# Reshaping an antibody interface against Verticillium Trm112

The target is the multifunctional methyltransferase subunit Trm112 from Verticillium: MKILSLNFLTCAVKACKSSTASYPLHPKDAELVQDEIELNEQMLLNVLPRLDWTALRTNATELGFPELPAEAPTAEALQSDEKTLKDLHHLLMETQILEGKLVCGNCGHEYAIREGIANFLLPSHLV

The starting binder is an antibody Fv: VH: QVQLQQSGPRLVRPSQTLSLTCAISGDSVSNEIVLWSWIRQSPSRGLEWLGRTIFFNGLYNKYAVSVESRITVNPDTSRNQFTLQLNSVTPEDTALYYCARELGTSLERSYVDYWGQGTLVTVSS VL: QSALTQPASVSGSPGQSITISCTGTSSDIGGYNFVHWYQQHPDKAPKVLLYEVGKRASGVSSRFSGSKSGNTASLTISGLQAEDQADYHCQSLDDDDRRVFGGGTKLTVL

The two are predicted to dock like this:
């Protein structure tokens, strides 16, 4: 599961939809893999304004990355600074959670990740 | 930069299946953070969200309650498009149909940022 | 059937302020800040005007503002102009992750 996707996920439990603690989900016991993926500058520029940067910083720290800057890069910075673009691409697209869990900060429900696939199937009593 | 180009029939007979296609340029149907949806509009009901698909493992398609027994929305990665199938149509399904891209800071906070050109579909015997 | 209630029409004169309401329930508007507003001119597709209650889409004038109180969201247009004559639609998310629209409001600029 790509780190980009983690930034857009919230707890699937219905009761958590009204809680700010249901986002972001928190990785636990995560095994990371890093794969080379072709850089797509236009895709990163399109997604940049929709990232929750604070949540991304939180998750990156939890996963053992160096602390991200307090503010998101600007679109101009991505277009003019190849290192900034490549670093963001490496974090969002080339870093994946292979095994582990995503934990809701509100209800504590654990979403298993196996072979890079997150399982958001809930027991029927939580739907 | 993103463009959604619709195609499909304008006339469908009652009890048949309505099939529409939305071709995407400037984005990918396999973009894991984007919801691809169908919305229709009629004078009597206004705008009506029909459903969406997302190209992300572990999340399900969602459909409006009013159509959920008859509707399917499918991505097609080979053609970079997504489709609507609405089975067993009646004259009440006559509407202007839009395909749409939904994007936001999370899946729940998404809004439609690009609309297709619209396809007026008449269901008539 | 619409889960969100809007007035069918509103009118105003140039330079005035008008407000369009969108009323839902605690299971949609009252429970979340996921209310969006779309403007639609005749024979055109809708376009996003406001998202997440009061955030303006790119290129949208500061004359457009949004708010929410309880189960009612509001779109306010100040300094009304002839080009504001259009249909206005609210949208929210319900408890089952389904999108719901209001019935739409026709704004007439007199």
């Amino acid at each position: 599961m790509k780190i980009l996707s983690l930034n857009f996920l919230t707890c699937a439990v219905k009761a958590c939809k009204s809680s700010t603690a249901s986002y972001p989900l928190h990785p636990k016991d995560a095994e990371l893999v890093q794969d080379e993926i072709e850089l797509n500058e236009q895709m990163l520029l399109n997604v940049l304004p929709r990232l929750d940067w604070t949540a991304l910083r939180t998750n990156a720290t939890e996963l053992g990355f160096p602390e991200l800057p307090a503010e998101a890069p600007t679109a101009e910075a991505l277009q003019s600074d190849e290192k900034t673009l490549k670093d963001l691409h490496h974090l969002l697209m080339e870093t994946q959670i292979l095994e582990g869990k995503l934990v809701c900060g509100n209800c504590g429900h654990e979403y298993a990740i196996r072979e890079g696939i997150a399982n958001f199937l809930l027991p029927s009593h939580l739907v | 930069q993103v463009q959604l180009q619709q195609s499909g029939p304008r006339l469908v007979r009652p009890s048949q299946t309505l099939s529409l296609t939305c071709a995407i340029s400037g984005d990918s149907v396999s973009n894991e953070i984007v919801l691809w949806s169908w919305i229709r509009q009629s004078p009597s009901r206004g705008l009506e969200w029909l459903g969406r698909t997302i190209f992300f493992n572990g999340l399900y398609n969602k459909y409006a309650v009013s159509v959920e027994s008859r509707i399917t929305v499918n991505p097609d990665t080979s053609r970079n498009q997504f489709t609507l199938q609405l089975n067993s149509v009646t004259p009440e399904d006559t509407a202007l149909y839009y395909c749409a891209r939904e994007l936001g800071t999370s899946l729940e906070r998404s809004y439609v940022d690009y609309w297709g050109q619209g396809t007026l579909v008449t269901v008539s015997s | 059937q619409s889960a969100l209630t809007q007035p069918a029409s509103v009118s105003g004169s140039p330079g005035q302020s008008i407000t369009i309401s969108c009323t839902g329930t605690s299971s949609d508007i009252g429970g979340y800040n996921f209310v969006h507003w779309y403007q639609q001119h005749p024979d055109k597709a809708p376009k996003v005007l406001l998202y997440e209650v009061g955030k303006r889409a790119s290129g949208v004038s500061s004359r457009f503002s949004g708010s929410k109180s309880g189960n009612t969201a509001s779109l306010t247009i100040s300094g009304l102009q002839a080009e504001d004559q259009a249909d206005y639609h609210c949208q929210s998310l319900d408890d089952d992750d389904r999108r719901v629209f209001g019935g739409g409001t026709k704004l007439t600029v007199l």

The site combines hydrophobic residues (Leu4, Phe8, Leu9, Val47, Phe120 and Leu121) with basic ones (Lys2, Lys14, Lys17 and Arg50). At the start, VH covers the hydrophobic surface, while VL meets Lys14 and Lys17. Binder residues always carry VH or VL here, and residues without a prefix belong to the target. Numbering runs sequentially along each chain rather than following an antibody scheme.

All structures and binding changes are computed, not measured in the lab. Each mutant is built on and compared with the current lead, the best design so far.

## CDR-H2 near Leu9 and Leu121

Is complex formation favoured or disfavoured by VH F56Y? It is predicted to be disfavoured. VH Phe56 rests against Met1, Ser5 and Leu9, whereas the tyrosine mutant cannot be placed reliably on the target. Burying the added hydroxyl may be costly, but there is no trustworthy structure to confirm that.

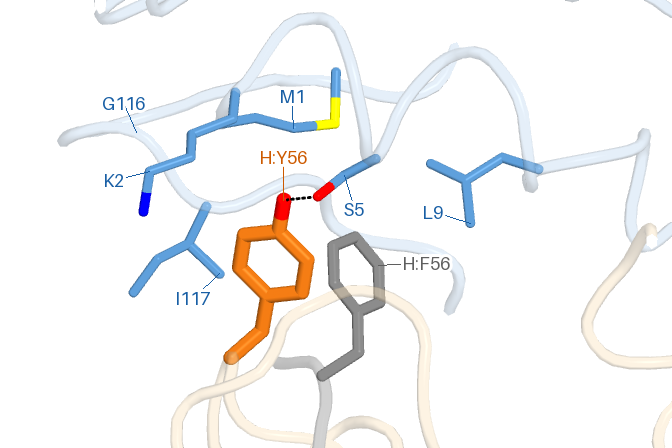
VH F56Y near Met1, Ser5 and Leu9, with the old side chain gray, the new one orange and target residues blue. Throughout, dashed lines are the polar contacts of just the one model drawn; a bond that most other predictions lack is treated as absent in the text.

Should VH Y60A be considered a gain-of-binding variant? No, its predicted effect is neutral, and the lead stays. VH Tyr60 lies against Leu121, while alanine makes no lasting contact. That packing seems to contribute little in this pose.

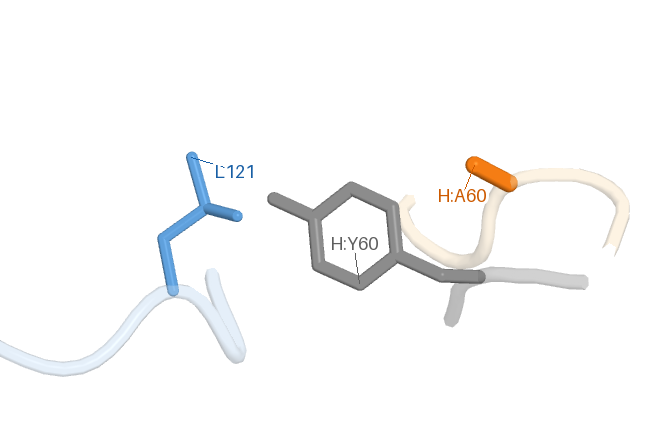
VH Y60A beside Leu121.

In what direction, if any, would VH F56Y + VL D96G move binding? Downward, by prediction. In the lead, VH Phe56 sits on Met1, Ser5 and Leu9, and VL Asp96 only grazes Lys14. The double mutant has no dependable pose. Since the tyrosine swap was unfavourable alone, the glycine's role is unclear, except that it brings no rescue.

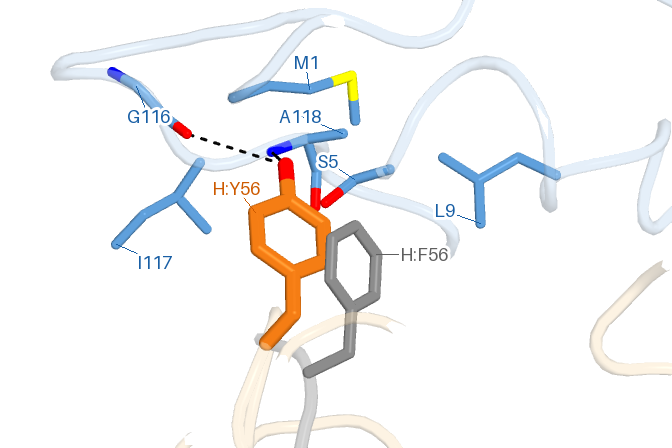
VH F56Y with Met1, Ser5, Leu9 and Ile117.

How does VH Y60K alter recognition of the target? Modelled recognition is essentially unchanged, so the starting design remains the lead. Lysine gives up the Leu121 contact and finds no steady partner. The salt bridge from VH Glu32 to Lys2 and the packing of VH Phe56 against Ser5 also go, apparently at little cost.

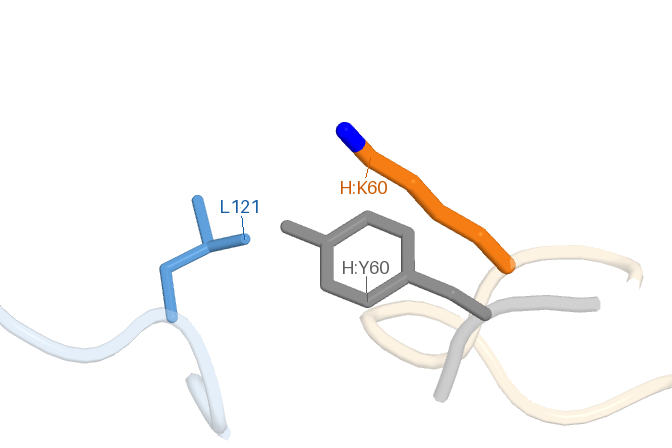
VH Y60K beside Leu121.

## The VH loops around Arg50 and Tyr23

Is the effect of VH R109W on affinity positive, negative or null? It is predicted to be positive, and this mutant becomes the current lead. The arginine had no stable target contact, and the tryptophan merely brushes Lys17, but the binder shifts. VH Ile33 now packs against Arg50 and forms a backbone hydrogen bond to it. Arg50 loses its salt bridge with VH Asp113 but also escapes the like charge of VH Arg101. The benefit may come from this repositioning, or from removing a positive charge near a basic surface.

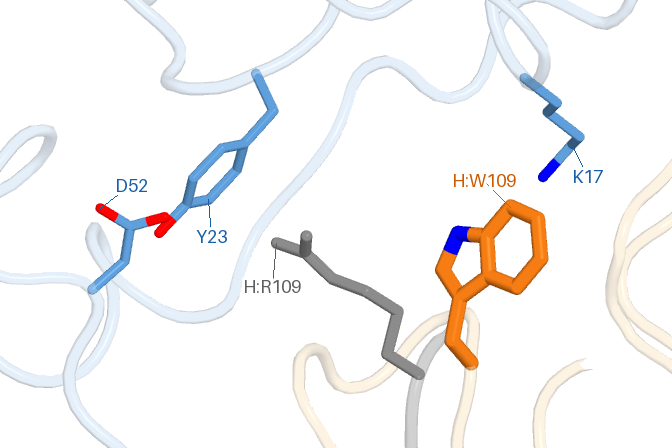
VH R109W with Lys17, Tyr23 and Asp52.

Would VH L103F disrupt binding? Yes, predicted binding falls sharply. Phenylalanine lies against Arg50 as leucine did, but VH Ile33 loses its packing and hydrogen bond there, and VH Asn57 leaves Ile117. The larger ring may disturb the fit of its neighbours.

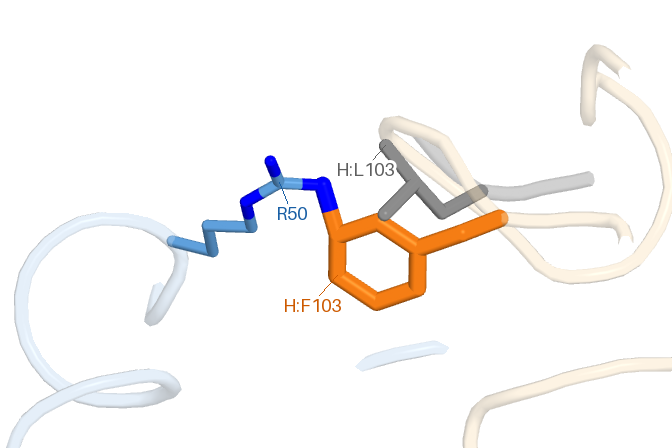
VH L103F beside Arg50.

Does VH I33R favour or disfavour complex formation? The prediction strongly disfavours it. VH Ile33 nestles among Leu4, Phe8, Val47 and Arg50, and with arginine no credible pose emerges. A long, positive side chain is probably a poor match for a greasy patch bordered by another arginine.

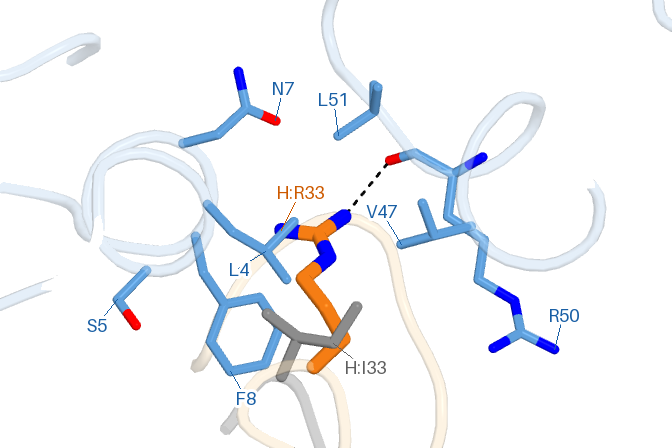
VH I33R among Leu4, Phe8, Val47 and Arg50.

Does VH T105K count as a gain-of-binding variant? Yes, it gains predicted binding and takes over as the lead. Threonine only skimmed Asn7 and Phe8, whereas lysine reaches Tyr23, and VH Leu59 picks up contact with Phe120. Length may be what matters, since lysine can lay its hydrocarbon stem along an aromatic ring.

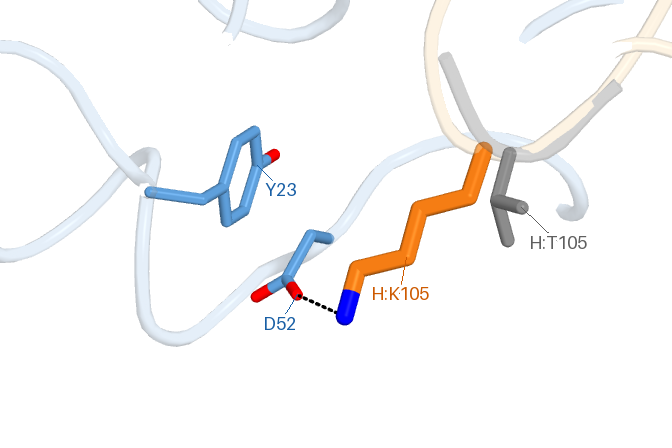
VH T105K with Tyr23 and Asp52.

## The surface around Phe8, Leu9 and Phe120

Which way, if any, would VH F56I + K105T move binding? The computed direction is downward. Isoleucine keeps only a faint touch on Ser5, where the ring covered Met1, Ser5 and Leu9. Threonine trades Tyr23 for its old glancing contacts with Asn7 and Phe8, and VH Asn57 loses Ile117. Undoing the helpful lysine probably contributes, so the isoleucine's share cannot be separated.

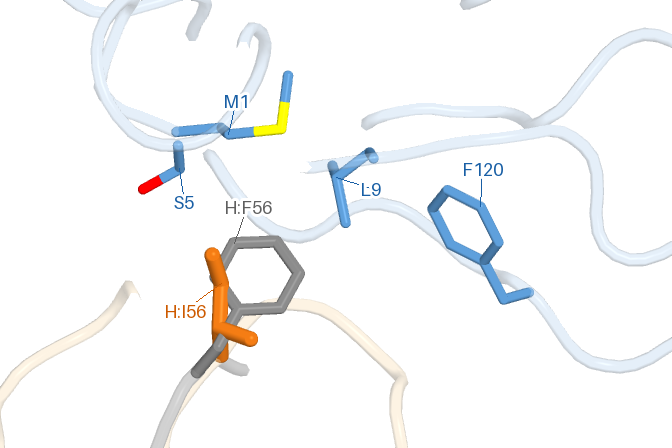
VH F56I with Met1, Ser5, Leu9 and Phe120.

How does VH L107W change the way the binder recognises the target? Predicted recognition becomes much worse. VH Leu107 makes a main-chain hydrogen bond with the backbone of Phe8, while the mutant's placement is uncertain. The bulky indole may not fit where the backbones approach so closely.

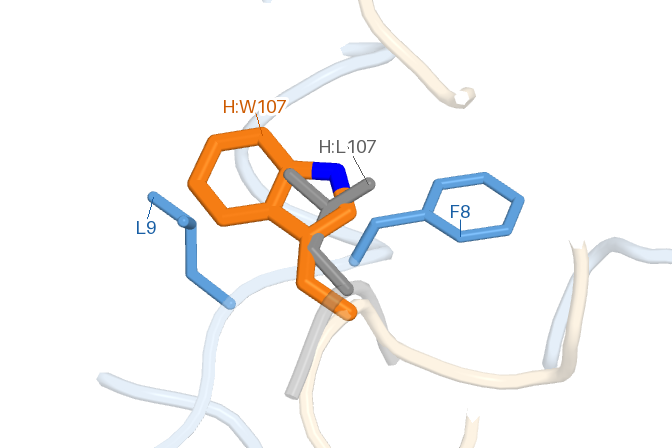
VH L107W beside Phe8 and Leu9.

With VH Lys105 now present, is the effect of VH L103F on affinity positive, negative or null? The prediction is again strongly negative. The ring reaches Phe8 as well as Arg50, and VH Phe56 gains Phe120, yet VH Ile33 once more loses its hold on Arg50. The repeated loss suggests that this arrangement matters more than the added packing.

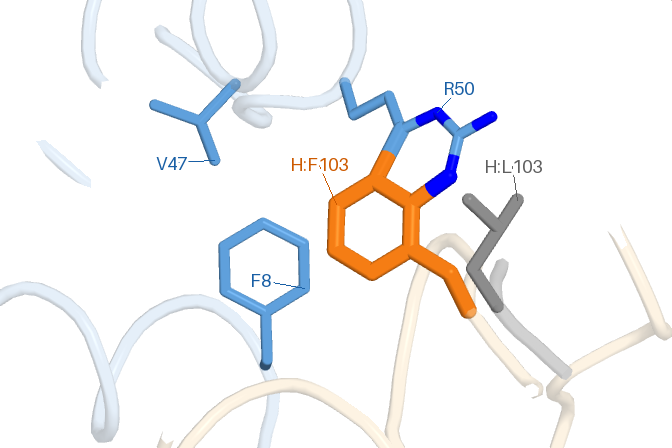
VH L103F with Phe8, Val47 and Arg50.

Would VH S106I + L107F disrupt binding? No, the pair greatly enhances predicted binding and is carried forward. VH Ser106 had only light contact with Phe8 and Thr10. In a shifted pose, VH Ile106 packs against Leu9 and takes over the backbone hydrogen bond to Phe8 from VH Leu107. The new VH Phe107 settles against Leu9, Ala12 and Phe120.

CDR-H2 changes partners too. VH Phe56 leaves Met1, Ser5 and Leu9, VH Phe55 meets Leu9 and Phe120, and VH Tyr60 hydrogen-bonds to the Phe120 backbone. Better coverage of this hydrophobic surface plausibly explains the gain, though neither swap can be credited alone.

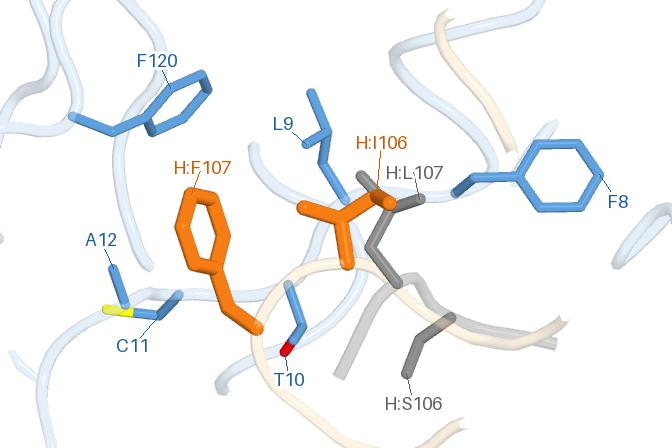
VH S106I + L107F with Phe8, Leu9, Ala12 and Phe120, the old binder laid onto the new pose.

Is complex formation helped or hindered by VH K105A? It is predicted to be severely hindered. The lysine now lies along both Phe8 and Tyr23, while alanine scarcely reaches Phe8 and Thr10. VH Phe55 loses Leu9 and Phe120, VH Phe107 loses Ala12, and VH Phe56 returns to its earlier partners. The long side chain may therefore help hold the new pose.

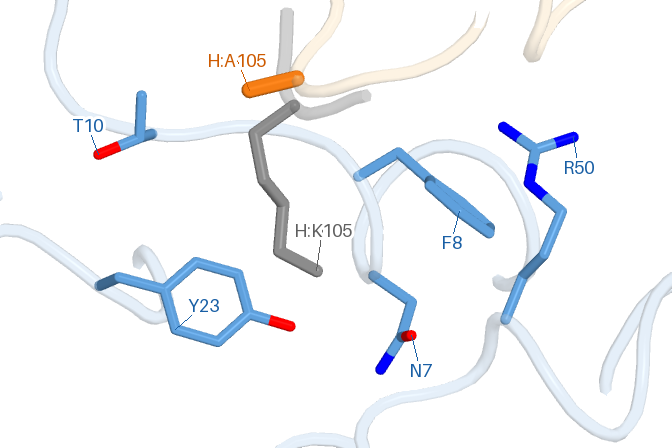
VH K105A with Phe8, Thr10 and Tyr23.

## CDR-L3 at Lys14 and Lys17, and the flank of CDR-H2

Is VL D95Q a gain-of-binding variant? No, computed binding is about the same, and the swap is not kept. The aspartate only grazes Lys14 and Lys17, and glutamine still grazes Lys14, so little changes locally. Elsewhere, VH Phe55 releases Leu9 and Phe120, perhaps offset by VH Phe56 meeting Phe120 and VH Glu32 pairing with Lys2.

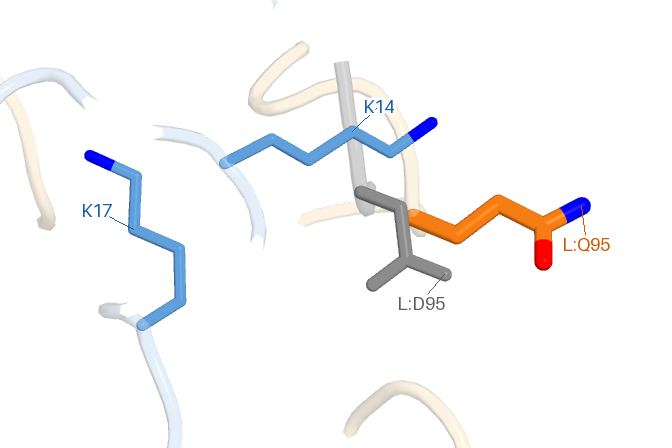
VL D95Q beside Lys14 and Lys17.

In what direction, if any, would VL D96Q move binding? Predicted binding stays put, as does the lead. The aspartate's salt bridge to Lys14 gives way to marginal contacts with Lys14 and Val127. Neighbouring VL Asp95 forms a bridge to Lys14 instead, which probably compensates.

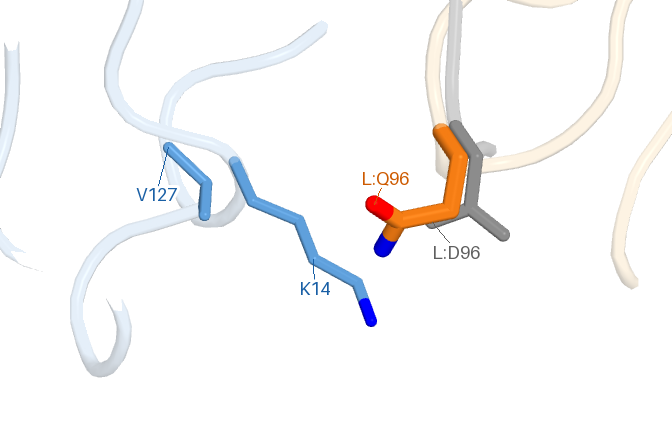
VL D96Q with Lys14 and Val127.

What does VH I54D do to recognition? Modelled recognition worsens. Neither side chain has a steady target contact, so the effect looks indirect. Adjacent VH Phe55 loses Leu9 and Phe120 and VL Asp96 loses its Lys14 bridge, while VH Glu32 gains Lys2 and VH Phe56 gains Phe120. Similar changes accompanied neutral mutants, so contacts alone do not explain the drop.

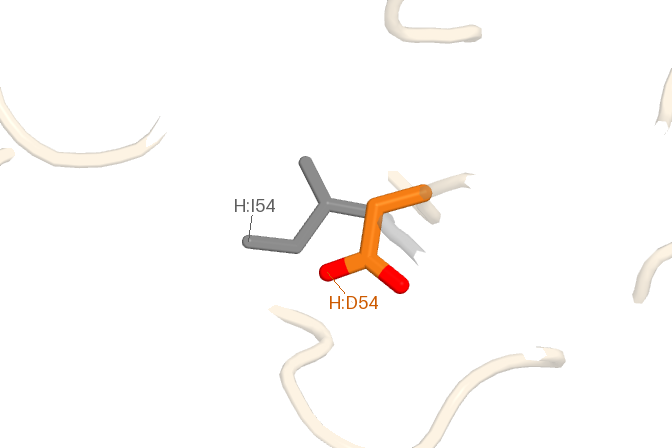
VH I54D, with no target residue close enough to be drawn.

Is the effect of VL L93V on affinity positive, negative or null? It is expected to be null, and the lead is retained. Valine packs against Lys17, which leucine only brushed, and VH Glu108 gains a backbone hydrogen bond to the same lysine. Extra contact with this flexible residue seems to add little.

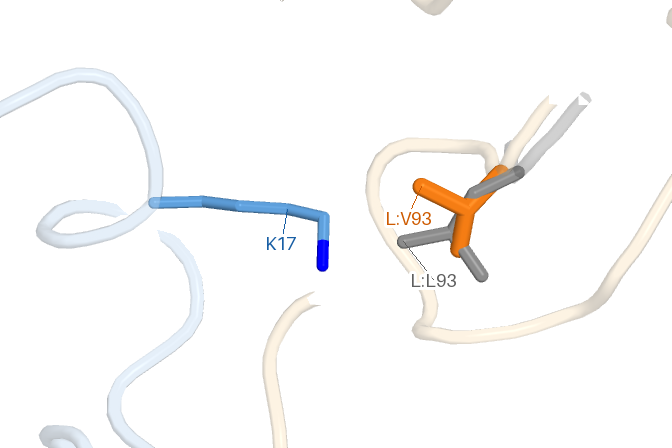
VL L93V beside Lys17.

## The interface as a whole

The best design carries VH T105K + S106I + L107F + R109W. It is predicted to bind far better than the start, with a confidently modelled interface.

Its sequence is: VH: QVQLQQSGPRLVRPSQTLSLTCAISGDSVSNEIVLWSWIRQSPSRGLEWLGRTIFFNGLYNKYAVSVESRITVNPDTSRNQFTLQLNSVTPEDTALYYCARELGKIFEWSYVDYWGQGTLVTVSS VL: QSALTQPASVSGSPGQSITISCTGTSSDIGGYNFVHWYQQHPDKAPKVLLYEVGKRASGVSSRFSGSKSGNTASLTISGLQAEDQADYHCQSLDDDDRRVFGGGTKLTVL

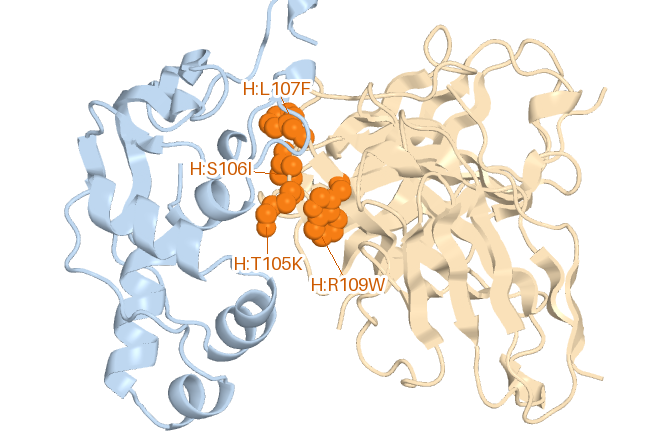
The whole final complex, with the target pale blue, the binder pale orange and side chains that differ from the start as orange spheres.

The predictions favour a binder that covers Phe8, Leu9 and Phe120 with hydrophobic side chains and pairs its backbone with that of Phe8. VH Ile106 and VH Phe107, tested only together, do this with support from VH Phe55. A long side chain at VH 105, here lysine, reaches Tyr23, and tryptophan is preferred to arginine at VH 109. Around Arg50, the favoured residues are aliphatic: VH Ile33 and VH Leu103. On VL, aspartates meet Lys14 and Lys17, although either VL Asp95 or VL Asp96 can become glutamine with little predicted effect.

The same predictions argue against arginine at VH 33, aspartate at VH 54, phenylalanine at VH 103 and short side chains at VH 105. In the earlier poses, they also disfavour tyrosine at VH 56 and tryptophan at VH 107. Added bulk appears to help only where its shape fits and the surrounding interface can accommodate it.